The target is the sensor histidine kinase RcsC from Flavobacteriales, possibly a single domain of it.

Target sequence: MQSLNRIMLVDDDSDTNYFNQYILDEEGIADNIVVFQHAIKALDYLKEGNEKVDLILLDINMPVMNGWEFLQEYEQLDDQLKATIVVVMLTSSVNYEDKKRADQLKSIDKFVNKPLTPELVTEILALF

Starting binder, a nanobody numbered sequentially along its chain: EVQLVESGGGLVQAGGSLRLSCVASGITISKSLMAWYRQPPGNERDWVATILNEVTLYADSVKGRFTVSRDNAKNTLYLQMNSLEPEDTATYYCWDKKSRIWGQGTLVTVSS

Modelled complex:
């Protein structure tokens, strides 16, 4: 697998989005990268029935709608609107409360720690 | 051949400061994404900070206390560590994304 069609980045931190895009571009893994600093806008993009998103890299700690709230709405979408793989990006190890929330959600394929690295890209691609 | 050499580690009391250096050869660090990682005793390597151009990122555990910078004339990456805590005890490594090369590490021990 050389390239995905579309990756969605959802993170309110523009510097994190900058570094993640840099890594993804340098690894040559996606034809298109769509970036959202607001979870609500990312959710609207999916609801609009745009081209299929292969991978979502989702931050949890966002204002207004956090990543857990995003996932609650996301799970209610028709399967055809959902991404193939959803990866949650963390700043530290998954804590007990986050593990409990994650167990109640079916949409998370992998947890990884920030920052995105070439090694993590390889691990994520192995999910496809 | 790319080589990264860390230095500046040592024993310091809690609350103290150290500046680590990573001297690069075989690459031009001003055009590369570079990072600092640390490996606490008996644990896996943890990310500390990343720099590309003028943009920096920090792990939450070090934000506000650590500063990454570079000196292009000396082809050297720095990590300024202030307000050190015992939990900062680790071997510190620099890493270059382009070459995927690690340095050999420099040990920092923070005592109570």
């Amino acid at each position: 697998m050389q390239s995905l069609n579309r990756i969605m980045l959802v993170d309110d931190d523009s510097d994190t989005n900058y570094f993640n895009q840099y890594i993804l571009d340098e690894e040559g893994i996606a034809d298109n990268i769509v970036v959202f600093q607001h979870a609500i806008k990312a959710l609207d993009y999916l609801k609009e029935g745009n081209e299929k998103v292969d991978l979502i890299l989702l931050d949890i700690n966002m204002p207004v709608m956090n990543g857990w709230e995003f996932l609650q709405e996301y799970e209610q979408l028709d399967d055809q609107l959902k991404a193939t793989i959803v990866v949650v990006m963390l700043t530290s190890s998954v804590n007990y409360e986050d593990k409990k929330r994650a167990d109640q959600l079916k949409s998370i394929d992998k947890f990884v720690n920030k920052p995105l690295t070439p090694e993590l890209v390889t691990e994520i691609l192995a999910l496809f | 051949e790319v080589q990264l050499v860390e230095s500046g580690g040592g024993l310091v009391q809690a609350g103290g400061s150290l500046r680590l250096s990573c001297v690069a050869s075989g690459i031009t660090i001003s055009k590369s994404l570079m990072a600092w990682y640390r490996q606490p005793p008996g644990n896996e390597r943890d990310w500390v900070a990343t720099i590309l151009n003028e943009v920096t990122l920090y792990a939450d555990s070090v934000k506000g206390r650590f500063t990454v910078s570079r000196d292009n004339a000396k082809n050297t990456l720095y990590l300024q560590m202030n307000s050190l805590e015992p939990e900062d005890t680790a071997t510190y490594y620099c890493w270059d994304k382009k070459s995927r090369i690690w340095g050999q590490g420099t040990l920092v021990t923070v005592s109570s």

All structures and outcomes here are computational predictions from a structural model, plausible but not verified by experiment.

## Design 1: L52I+L57K

In the binder's CDR2 loop, L52 rests against target Y18, F19 and Y22, and L57 against target D15, T16 and F19. What happens with L52I+L57K?

The variant scores far below the starting design, and the model cannot place it reliably on the target. Either substitution could be responsible, since both alter side chains that meet F19.

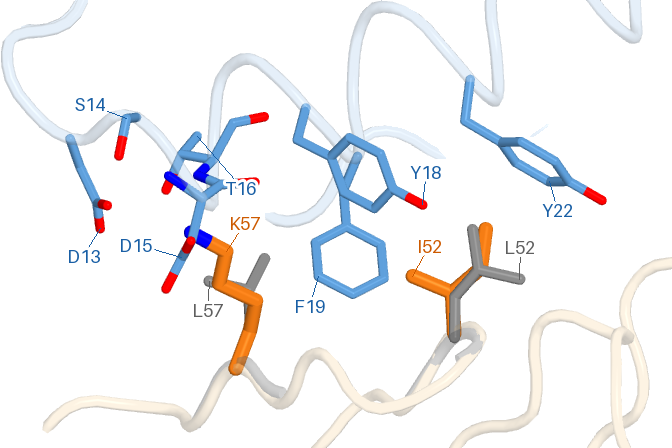
L52I+L57K overlaid on the earlier pose near target D15, Y18, F19 and Y22, with old side chains gray, new ones orange and target residues blue. Here and below, any dashes link polar atoms that lie close in one sampled model; the text follows the consensus of the predictions, so the two can differ.

## Design 2: L57K

How does L57K fare alone, replacing only the leucine that meets target D15, T16 and F19?

It is predicted to diminish binding sharply, again leaving no dependable pose. This substitution is therefore damaging even without L52I. Although acidic D15 is nearby, the site probably needs a compact nonpolar side chain against F19 more than a positive charge.

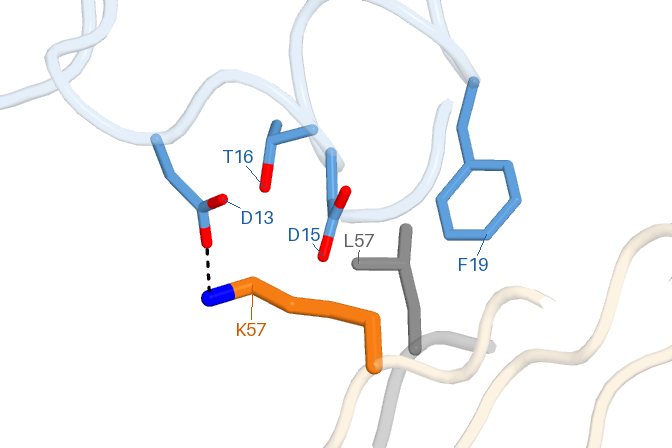
L57K beside target D13, D15, T16 and F19.

## Design 3: T50S

Binder T50, in CDR2, touches target F19. What does removing its methyl group with T50S do?

The predicted effect is positive, and this becomes the working design. S50 still touches F19, while binder K97 loses contact with target Y22 and E26. A smaller side chain may let F19 settle more comfortably, but the contacts do not explain the gain.

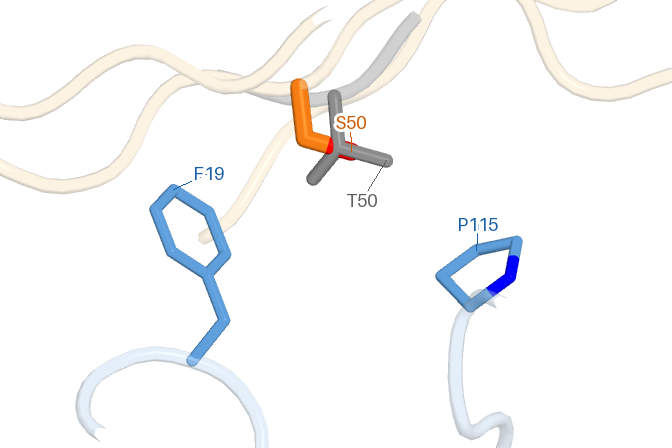
T50S with target F19 and P115.

## Design 4: K31L+L57F

Binder K31, in CDR1, only grazes target Y22, while L57 lies against target D15, T16 and F19. How does K31L+L57F compare with the working design?

It comes out far behind in the prediction, with no trustworthy placement. Phenylalanine may be too bulky at position 57, though its effect cannot be separated from that of K31L.

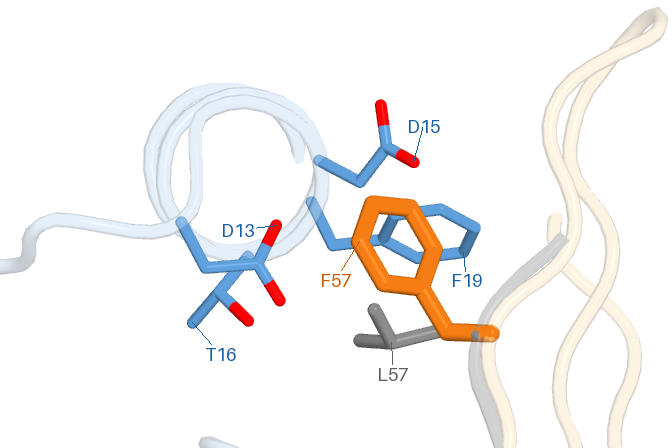
L57F overlaid on the earlier pose, near target D13, D15, T16 and F19.

## Design 5: V55L

In CDR2, binder V55 nestles against target D15, Y18 and F19. What follows from lengthening it with V55L?

The design scores far below the working design. L55 keeps Y18 and F19 but loses D15, and the hydrogen bond from binder N53 to target Y18 disappears. The longer side chain probably shifts the loop out of its close fit with the target helix.

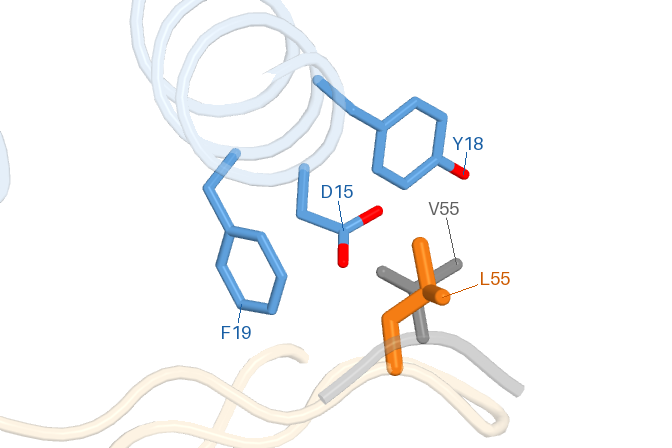
V55L among target D15, Y18 and F19.

## Design 6: L33H

Binder L33, in CDR1, contacts target F19, Y22 and I23. What is the effect of L33H?

The predicted effect is strongly negative, and the model finds no convincing arrangement of the complex. These target residues form a largely hydrophobic patch, which likely suits leucine better than a rigid, polar ring.

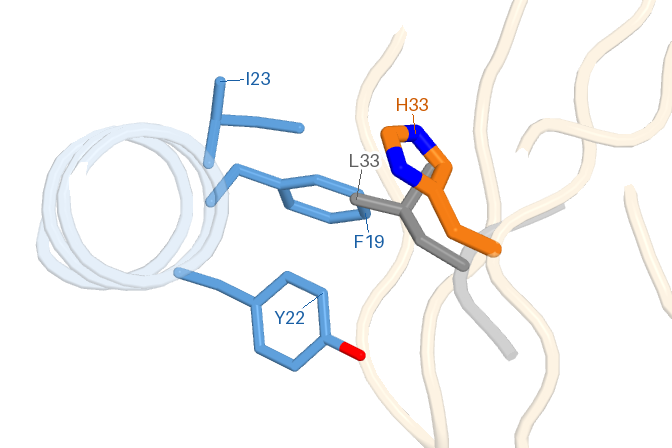
L33H facing target F19, Y22 and I23.

## Design 7: L57W

What if L57W puts a large aromatic ring where the binder's leucine meets target D15, T16 and F19?

This substitution is predicted to diminish binding greatly, and its pose is uncertain. Tryptophan is hydrophobic, so that property alone is not enough here. The site probably also requires something near leucine's size and shape.

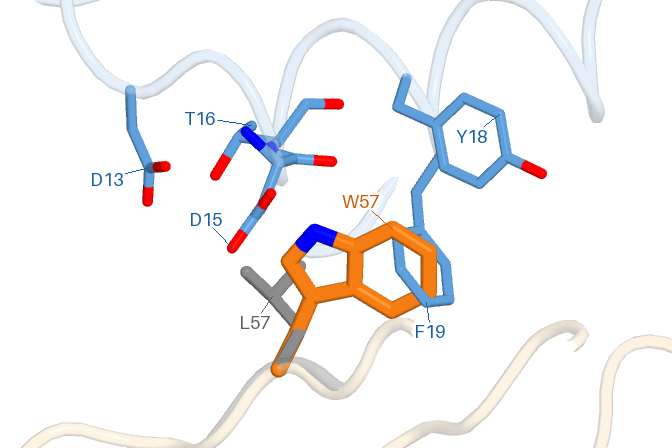
L57W overlaid on the earlier pose, near target D15, T16, Y18 and F19.

## Design 8: S50Y

Binder S50 touches only target F19. How does the much larger side chain of S50Y fare?

It comes out behind in the prediction. Y50 retains F19, reaches target I23 and P115, and forms a hydrogen bond to the backbone of target L116, yet these additions bring no net benefit. Since serine also outscores threonine, the likely explanation is that bulk here crowds the interface.

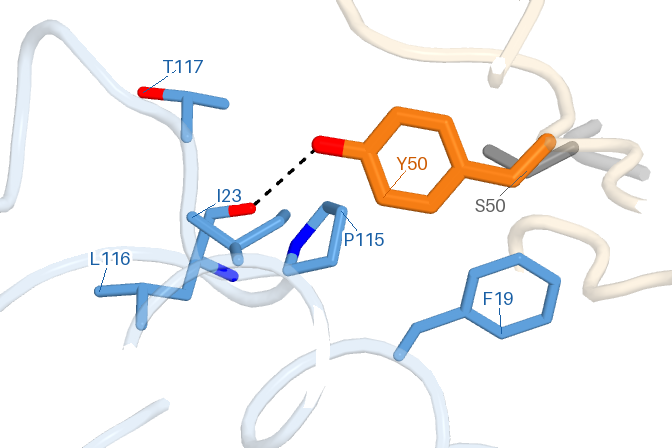
S50Y with target F19, I23, P115, L116 and T117.

## Design 9: K31H

Binder K31 makes only glancing contact with target Y22. What does K31H change?

The design scores about level with the working design, and the substitution is not kept. H31 brushes Y22 just as lightly, suggesting that neither side chain contributes much from the edge of the interface.

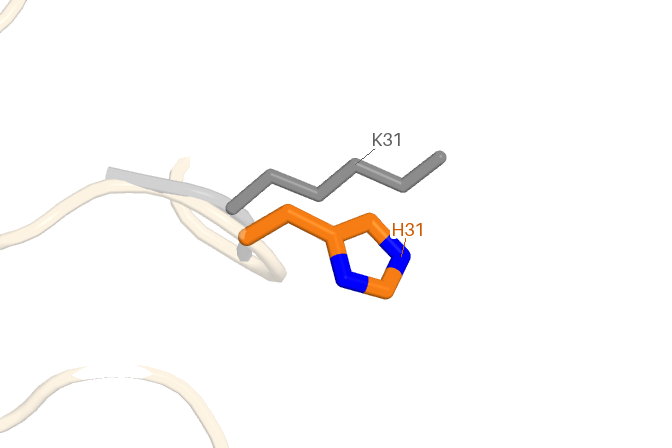
K31H, with no target residue close enough to be drawn.

## Design 10: I51Y+K97H

Binder I51, in CDR2, scarcely reaches target F19. K97, in CDR3, contacts target I23 and P118 and forms a salt bridge with target E27. What comes of I51Y+K97H?

The pair is predicted to boost binding, and both substitutions enter the working design. Y51 remains marginal to the interface. H97 touches Y22, I23, E26 and P118 and hydrogen-bonds to E27, while binder K98 gains a salt bridge with target E26. The ring's broader contact is a plausible cause, but neither substitution is tested alone.

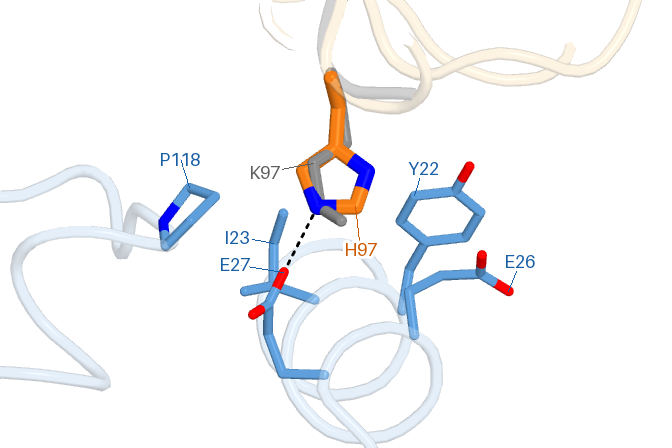
K97H among target Y22, I23, E26, E27 and P118.

## Design 11: N53W

Binder N53, in CDR2, forms a hydrogen bond with target Y18. How does N53W compare?

It scores below the working design. W53 loses the hydrogen bond and hardly meets Y18, and binder H97 loses contact with target Y22. The large ring seems to give up a specific polar interaction without gaining useful packing.

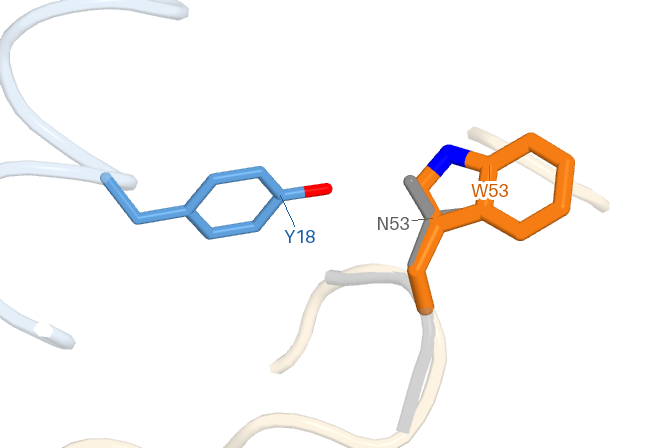
N53W beside target Y18.

## Design 12: L57N

L57N offers a polar side chain of similar size to the binder leucine that contacts target D15, T16 and F19. What is the result?

The predicted effect is negative, though milder than with lysine or tryptophan. N57 hydrogen-bonds to T16 and still touches F19, but loses D15. Its size probably preserves the pose, while the hydrogen bond fails to make up for leucine's nonpolar surface.

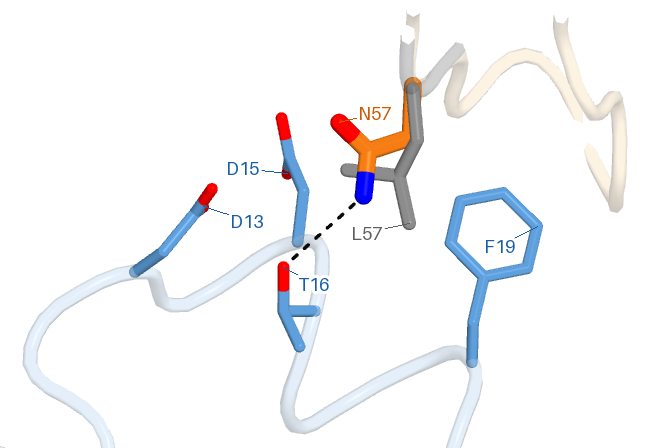
L57N with target D13, D15, T16 and F19.

## Design 13: K98R

In CDR3, binder K98 forms a salt bridge with target E26. What does K98R do?

Predicted binding is essentially unchanged, and the working design keeps lysine. R98 makes the same salt bridge, so the two positive side chains appear interchangeable here.

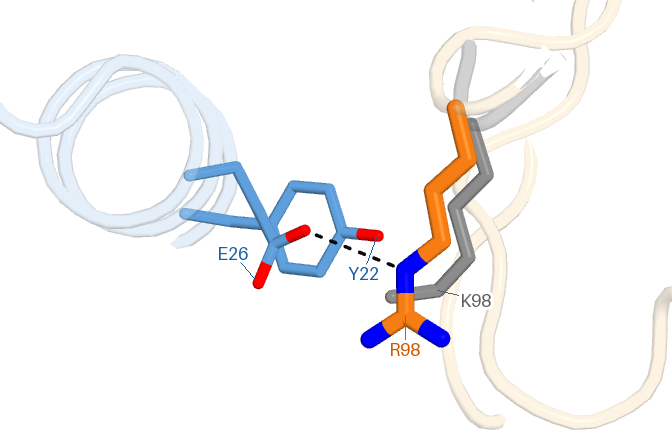
K98R near target Y22 and E26.

## Design 14: L33P

What happens when L33P replaces the binder leucine lying against target F19, Y22 and I23?

The design comes out behind in the prediction. P33 keeps those partners, and binder W47 gains contact with target K114. However, binder V55 loses target F19, W95 loses P118, and H97 loses Y22. Proline's short, constrained ring may shift how the binder sits, loosening contacts elsewhere.

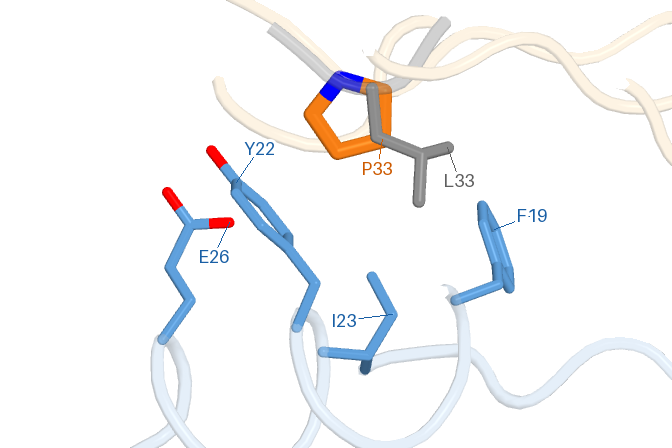
L33P with target F19, Y22, I23 and E26.

## Design 15: H97Y

Binder H97 touches target Y22, I23, E26 and P118 and hydrogen-bonds to target E27. How does H97Y fare?

It scores above the working design and replaces it. Y97 keeps the same partners and a hydrogen bond to E27, although binder K98 loses its salt bridge with E26. The larger ring may fill this site more completely while its hydroxyl suits the acidic rim.

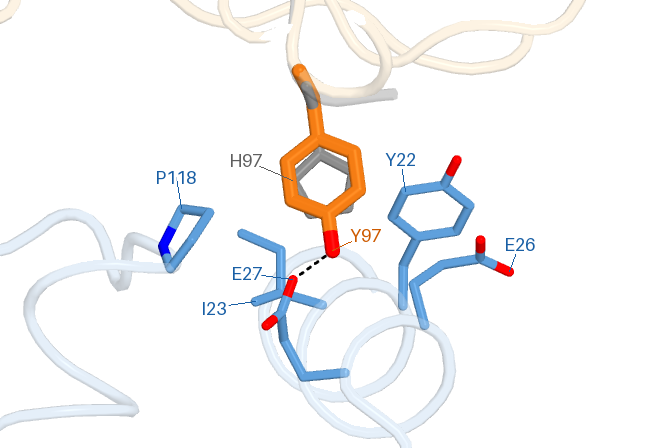
H97Y among target Y22, I23, E26, E27 and P118.

## Design 16: L33F+V55P

Binder L33 contacts target F19, Y22 and I23, and V55 contacts target D15, Y18 and F19. What is the effect of L33F+V55P?

The pair is predicted to diminish binding severely, with no reliable pose emerging. Phenylalanine could crowd the hydrophobic patch and proline could distort CDR2, but their effects cannot be told apart.

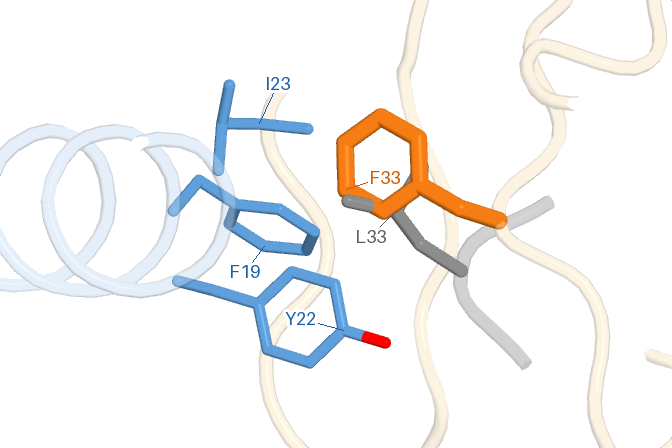
L33F facing target F19, Y22 and I23.

## What the target wants

The best design overall is design 15, which carries T50S+I51Y+K97Y relative to the start. It scores far above the starting design, and its interface is modelled with confidence.

Final sequence: EVQLVESGGGLVQAGGSLRLSCVASGITISKSLMAWYRQPPGNERDWVASYLNEVTLYADSVKGRFTVSRDNAKNTLYLQMNSLEPEDTATYYCWDYKSRIWGQGTLVTVSS

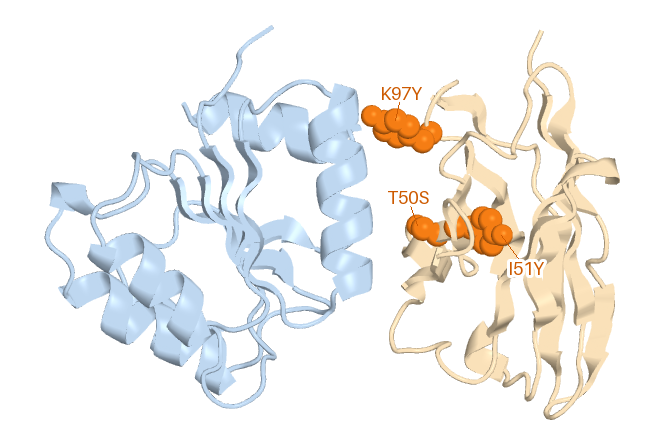
The whole final complex, with the target pale blue, the binder pale orange and side chains that differ from the start as orange spheres.

The predictions favor a close, mostly nonpolar fit around target F19 and its helical neighbours Y18, Y22 and I23. Binder L33, L52, V55 and L57 supply it with aliphatic side chains, alongside a small serine at position 50 and the hydrogen bond from N53 to target Y18.

In CDR3, they favor tyrosine at position 97, an aromatic ring that lies against target Y22, I23, E26 and P118 and can hydrogen-bond to E27. Binder W95 and R100 also meet target P118, R100 forms a salt bridge with target E27, and framework W47 touches target P115, although none of these binder residues is varied. Positions 31 and 98 tolerate histidine and arginine, respectively, without predicted gain.

The predictions argue against extra bulk at binder positions 50, 53, 55 and 57, polar or charged replacements for L57, and histidine or proline at position 33. Around F19, preserving the fit appears to matter more than adding contacts.